The target is the RNA-binding protein KhpA from the Microgenomates group.

Target sequence: MKEFINYLVSLIVDNPQDVEVSERILDEKSIQYIISANEKDIGKIIGKGGKIIQAIRNIVKVLAVKHDKQVRIEVA

Starting nanobody, numbered sequentially: QLQLVESGGGLVQAGGSMRLSCAASRNDDIAYMGWHRQAPGKQRELVAKIVGDFIKYADSVKGRFTISRDNTKNTVYLQMNSLKVEDTAVYYCAARLFNSITMYWGQGTQVTVSS

Computed backbone of the complex, before any changes:
Amino acid sequence: MKEFINYLVSLIVDNPQDVEVSERILDEKSIQYIISANEKDIGKIIGKGGKIIQAIRNIVKVLAVKHDKQVRIEVA
Amino acid sequence: QLQLVESGGGLVQAGGSMRLSCAASRNDDIAYMGWHRQAPGKQRELVAKIVGDFIKYADSVKGRFTISRDNTKNTVYLQMNSLKVEDTAVYYCAARLFNSITMYWGQGTQVTVSS
């Protein structure tokens, strides 16, 4: 999932080389992903009204259910 | 509101060391803490940042500077070793909360490296 999130975010931003996704395992079923990127790209990842980051969350959560995981996806 | 207070800085001889500190006023949902610097006549540039467990350094400071964080005090540190005259700048602490576009900045602290 970490690589998939990186791929999605890299398609959206102007500086894909600066995209970094951190993974923190919270417990057996829960994972936190933290998206880091160029300062100029943070607004693009969040999107107007938070719509872009929410779309990313929705897609990734579908995959998380398939693997019996709960995920939190946050932008740093 | 997030307030950042830098401490440290001052005058140091080339080859010397200095440690900067930045305390955040409160708030455990800080996603990003880092240091930027601005030399006279130059643009502000990233020096080092911590995002979760990920640390990034500017190429110009790799191997000489170390960023660390004390989560119990909401404080980030920058240990600067092997200082060069080119490191002379105003150093700014920066922080951002999760899922926000707003960067909070400290007031800045002058670091001057003399030959």

Every structure here is predicted, and every binding outcome is computed from those structures rather than measured.

## Candidate 1: R96E, F98L, N99R

Binder R96 forms a salt bridge with target E39 and contacts I42 and A76. Binder F98 rests on target I34 and E74, while N99 hydrogen-bonds to target R57 and V75. Would R96E, F98L and N99R be expected to raise or lower binding?

Lower it sharply, most likely, and no reliable complex emerges. Placing like charges near target E39 and R57 may contribute.

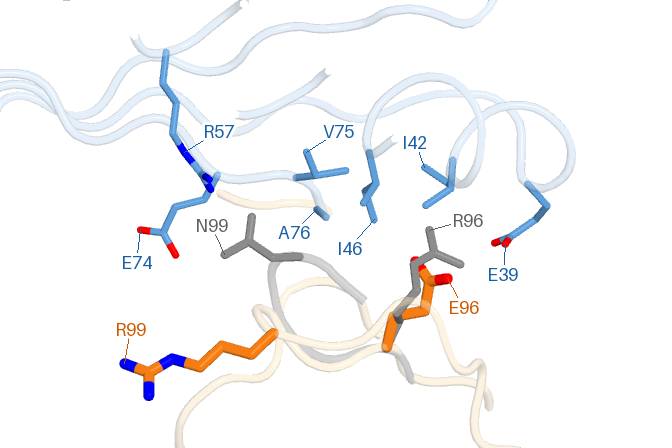
N99R and R96E are overlaid on the earlier pose near target E39 and R57, with old side chains grey, new ones orange and target residues blue. In every panel, a dashed line is a polar contact in that particular model; the text goes by what most predictions agree on, which may be fewer bonds.

## Candidate 2: A31V, F54H, M103N

Binder A31, F54 and M103 touch target A76, E20 and E39, respectively. Do A31V, F54H and M103N make the binder stickier?

No, it is predicted to be far less sticky. Its placement becomes uncertain, and no single substitution can be blamed.

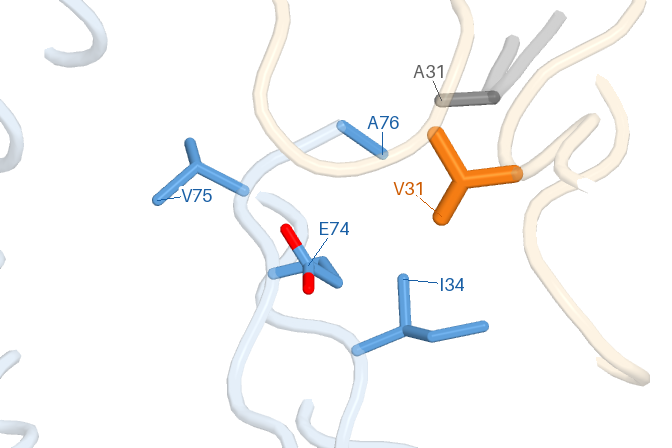
A31V is shown with target I34, E74, V75 and A76.

## Candidate 3: G52E, S100D, M103Y

Binder G52 grazes target I34, S100 grazes target I42 and I46, and M103 lies against target E39. Do G52E, S100D and M103Y favour or disfavour binding?

They favour predicted binding, and all are carried forward. Binder E52 meets target Q32, while D100 and Y103 make only glancing contact. The binder shifts, losing contacts from A31, V51 and K56, but its Y32 reaches target A76 and its K49 bonds to target E39 and A76. The gain may come from this repositioning.

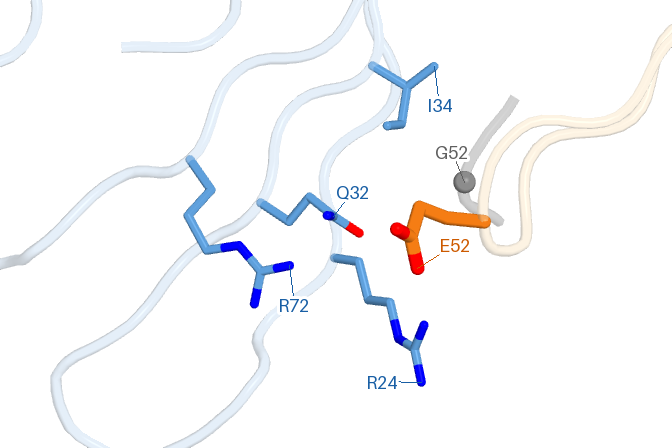
G52E is shown near target Q32 and I34, with the old binder overlaid on the new pose.

## Candidate 4: F54Y

Binder F54 now nestles against target S22, I34, S36 and A76. After F54Y, does the nanobody bind more or less avidly?

Far less avidly, the prediction suggests, with no dependable pose. The added hydroxyl may be hard to accommodate in this version of the binder.

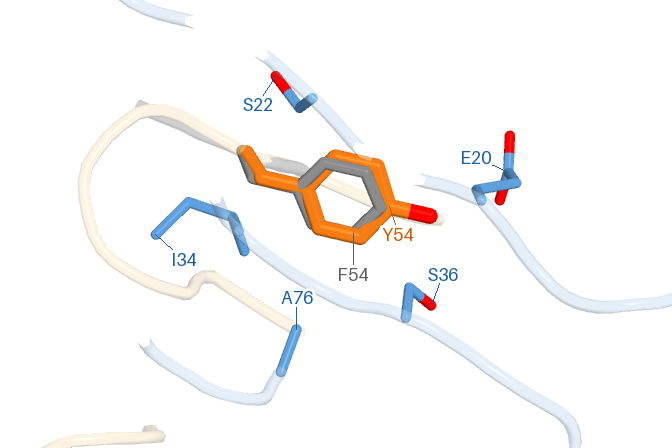
F54Y is overlaid on the earlier pose beside target S22, I34 and S36.

## Candidate 5: K49H, E52R, I101V

Binder K49 bonds to target S36, E39 and A76, E52 touches target Q32, and I101 rests on target G43 and I46. Relative to the best design so far, would K49H, E52R and I101V be expected to raise or lower binding?

Lower it greatly, most likely, leaving the pose unresolved. One possible cause is that histidine, shorter and mostly neutral, cannot maintain lysine's salt bridge.

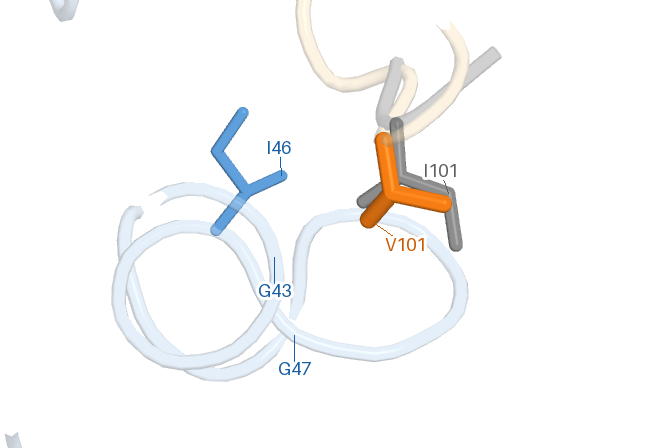
I101V is shown with target G43, I46 and G47.

## Candidate 6: F54V

The ring of binder F54 covers the target patch around I34 and A76. Does F54V make the binder stickier?

No, it is modelled as much less sticky and cannot be placed reliably. Valine is hydrophobic but probably too short to span the patch.

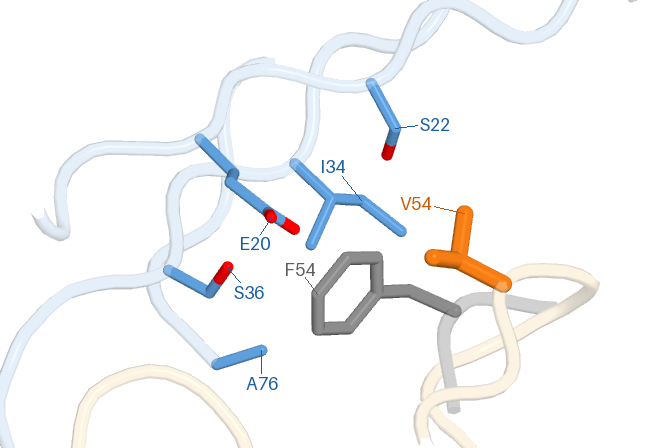
F54V is shown with target S22, I34, S36 and A76.

## Candidate 7: D53T, F54Y, N99S

Binder D53 forms a salt bridge with target R24, F54 covers the target's I34 patch, and N99 hydrogen-bonds to target R57. Do D53T, F54Y and N99S favour or disfavour binding?

They strongly disfavour predicted binding, and no clear pose results. F54Y alone does likewise in this design, so the cost of the other substitutions is unknown.

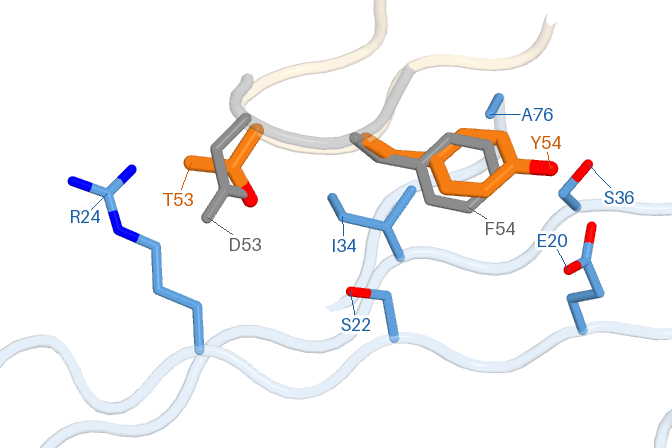
F54Y and D53T are overlaid on the earlier pose near target R24 and I34.

## Candidate 8: F98R

Binder F98 leans on target E74. After F98R, does the nanobody bind more or less avidly?

More avidly, according to the prediction, and F98R is kept. Arginine preserves the contact and adds a salt bridge to target E74, which plausibly outweighs repulsion from nearby target R57. Binder D53 also gains a hydrogen bond to target Q32.

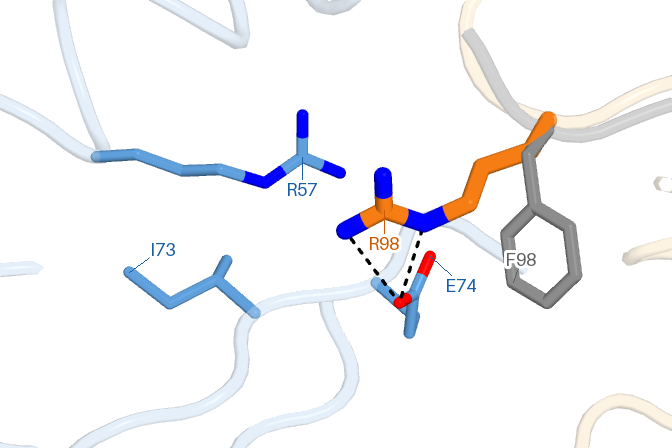
F98R is shown with target R57, I73 and E74.

## Candidate 9: R96W

Binder R96 now lies along target I46 and hydrogen-bonds to the backbone of target V75. Would R96W be expected to raise or lower binding?

Lower it substantially, most likely, with no trustworthy complex. A bulky, rigid ring probably cannot reproduce arginine's flexible reach to the backbone.

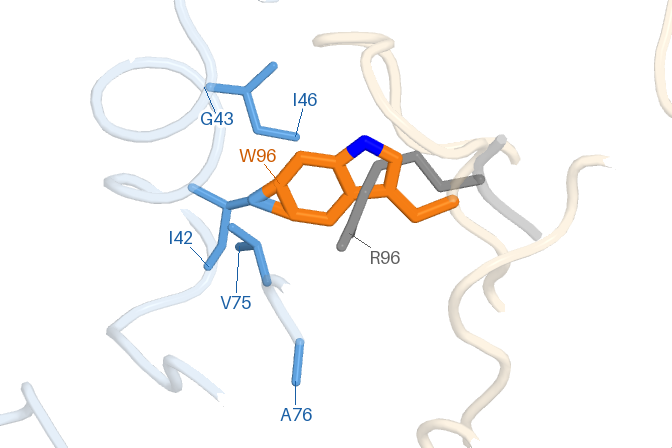
R96W is shown with target I46, V75 and A76.

## Candidate 10: I101W

Binder I101 sits against G43 and I46 on a target helix. Does I101W make the binder stickier?

No, it is predicted to be less sticky. Tryptophan touches target I46, G50, I53, R57 and V75, but binder K49, D53 and K56 lose bonds to target S36, Q32 and E20, and binder R98 approaches the like charge of target R72. Accommodating the ring seems to cost more than its contacts return.

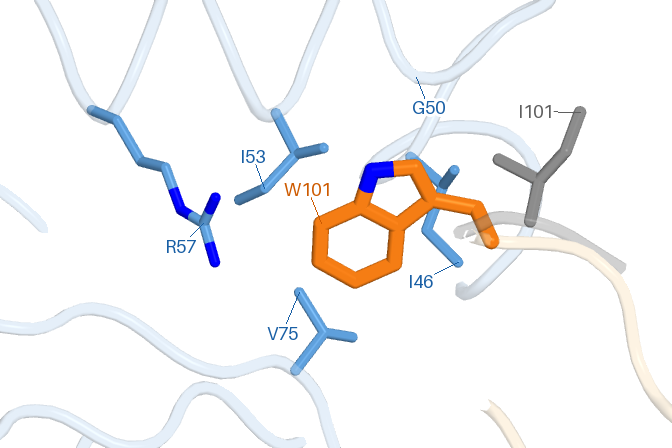
I101W is shown near target I46, I53 and R57, with the old binder overlaid on the new pose.

## Candidate 11: V51K, E52R, I101F

Binder V51 touches target A76, and I101 meets target G43 and I46. Binder E52 contacts target Q32 and I34 and pairs with target R72. Do V51K, E52R and I101F favour or disfavour binding?

They heavily disfavour computed binding, and the pose is uncertain. Reversing the charge facing target R72 is a plausible cause, though added bulk at the other positions may matter.

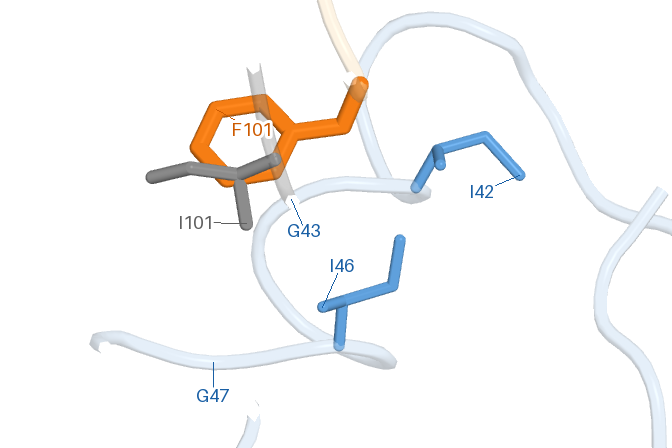
I101F is shown with target I42, G43, I46 and G47.

## Candidate 12: F54Y

With R98 now in the binder, its F54 touches target E20, S22, I34, S36 and A76. After F54Y, does this design bind more or less avidly?

Apparently neither: predicted binding is about unchanged, and F54 stays. Tyrosine retains most of the packing and hydrogen-bonds to target E20 and S36, perhaps just repaying the cost of removing water from its hydroxyl. The contacts do not explain the contrast with candidate 4, which lacks only F98R.

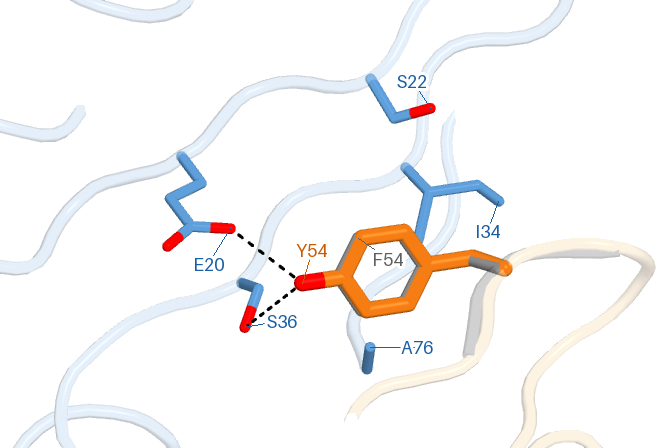
F54Y is shown with target E20, S22, I34 and S36.

## Candidate 13: N99D

Binder N99 hydrogen-bonds to target R57 and, backbone to backbone, to target G50. Relative to the best design so far, would N99D be expected to raise or lower binding?

Raise it, most likely, and N99D is carried forward. Aspartate rests against target I53 and forms a salt bridge with R57. Gaining that charge pair without extra bulk appears to outweigh repulsion from target E74.

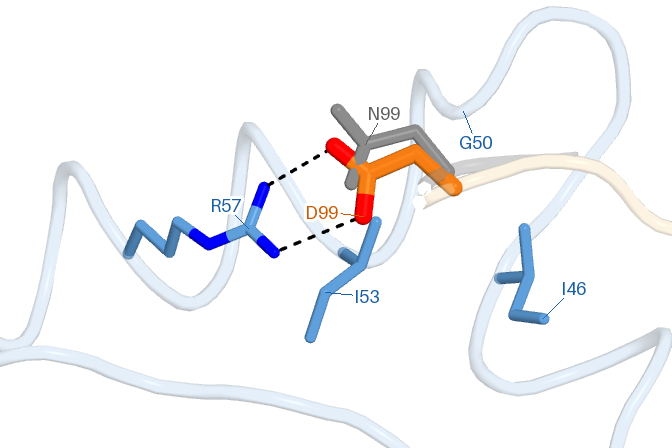
N99D is shown with target G50, I53 and R57.

## Candidate 14: F54G, K56Q, I101A

Binder F54 covers the target's I34 patch, K56 pairs with target E20, and I101 touches target G43 and I46. Do F54G, K56Q and I101A make the binder stickier?

No, it is computed to be far less sticky, without a settled pose. Removing both the ring and a salt bridge probably undermines the grip of CDR2.

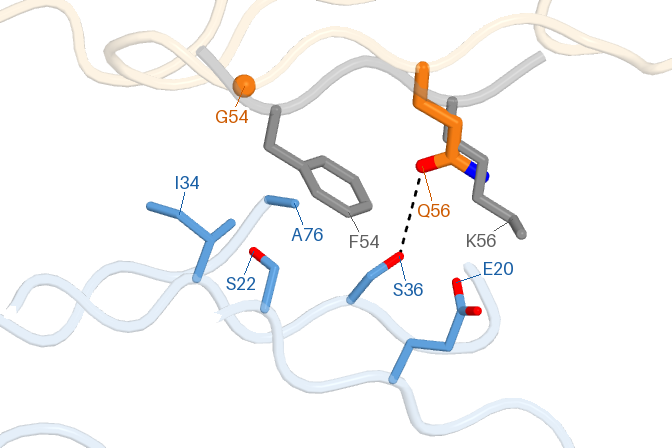
F54G and K56Q are shown with target E20, I34 and S36.

## Candidate 15: I101A

Binder I101 contacts target G43 and I46. Does I101A alone favour or disfavour binding?

It does neither in the prediction, so I101 stays. Alanine still touches target I46, and binder Y103 gains a hydrogen bond to target E39. Binder R96 leaves target I46 and moves its backbone bond from target V75 to A76. These adjustments may offset the smaller side chain, and the result points to F54G or K56Q in candidate 14.

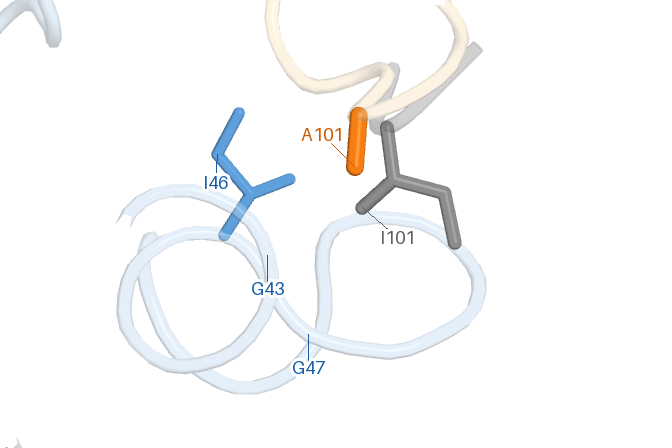
I101A is shown with target G43, I46 and G47.

## Candidate 16: F54I, R98K, I101A

Binder F54 spans target S22, I34, S36 and A76, R98 pairs with target E74, and I101 meets target G43 and I46. After F54I, R98K and I101A, does the nanobody bind more or less avidly?

Much less avidly, as modelled. Binder K98 keeps the salt bridge, but I54 reaches only target I34 and A101 merely brushes the helix. Binder Y32 and K49 lose packing against target A76, and K49 its bond to target S36. Since I101A alone is tolerated, the lost ring is the leading suspect, although R98K may contribute.

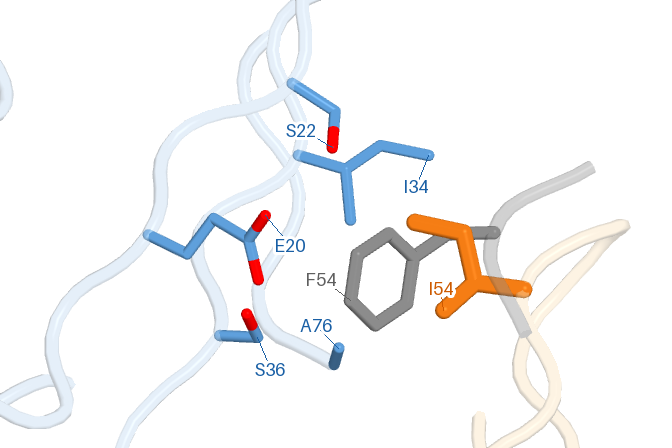
F54I is shown with target S22, I34, S36 and A76.

## Candidate 17: D99E

Binder D99 touches target I53 and pairs with target R57. Would D99E be expected to raise or lower binding?

Lower it sharply, most likely. The salt bridge survives, but the contact with target I53 disappears. The longer side chain may fit poorly, though the contacts hardly explain so large a drop.

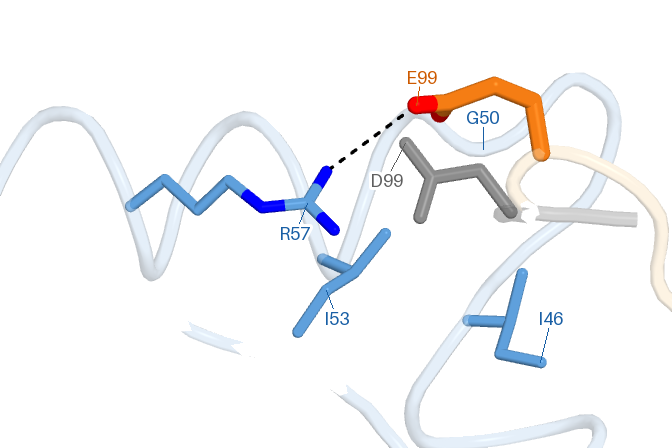
D99E is shown with target G50, I53 and R57.

## Candidate 18: F54R, R96M, R98W

Binder F54 covers the target's I34 patch, R96 contacts target I46 and V75, and R98 pairs with target E74. Do F54R, R96M and R98W make the binder stickier?

No, it is predicted to be much less sticky, with no convincing placement. Likely contributors are a charge on the partly hydrophobic patch and the loss of both arginines' polar bonds.

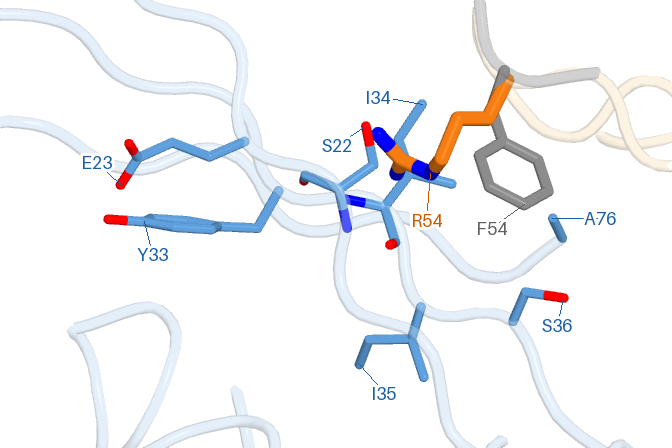
F54R is overlaid on the earlier pose near target S22, I34 and S36.

## What KhpA wants from a binder

The best design is candidate 13, which carries G52E, F98R, N99D, S100D and M103Y and is predicted to bind far better than the starting nanobody.

Final sequence: QLQLVESGGGLVQAGGSMRLSCAASRNDDIAYMGWHRQAPGKQRELVAKIVEDFIKYADSVKGRFTISRDNTKNTVYLQMNSLKVEDTAVYYCAARLRDDITYYWGQGTQVTVSS

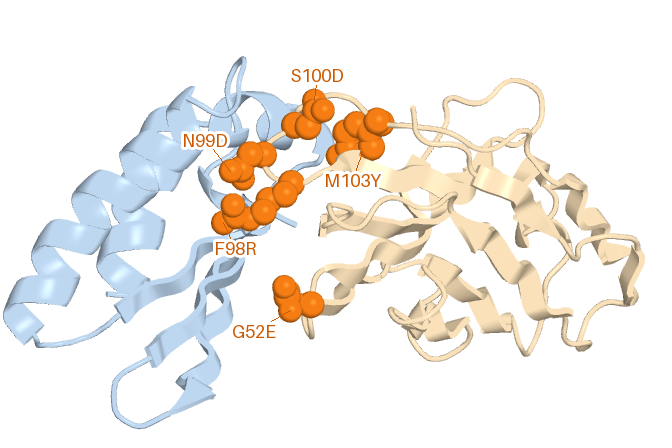
The final complex shows the target in pale blue and the binder in pale orange, with substituted side chains as orange spheres.

Against the target's strands, the predictions favour an aromatic ring at binder position 54, with phenylalanine more dependable than tyrosine. Around it, binder K49, D53 and K56 complement target E39, R24 and E20, though none is tested alone.

In CDR3, they favour arginine at 96 to reach the target backbone, arginine at 98 to pair with target E74, and aspartate at 99 to meet target R57 and I53. Binder position 101 accepts isoleucine or alanine. G52E, S100D and M103Y are supported only as a group.

The predictions argue against removing the ring at binder position 54, placing tryptophan at 96 or 101, and lengthening the acid at 99.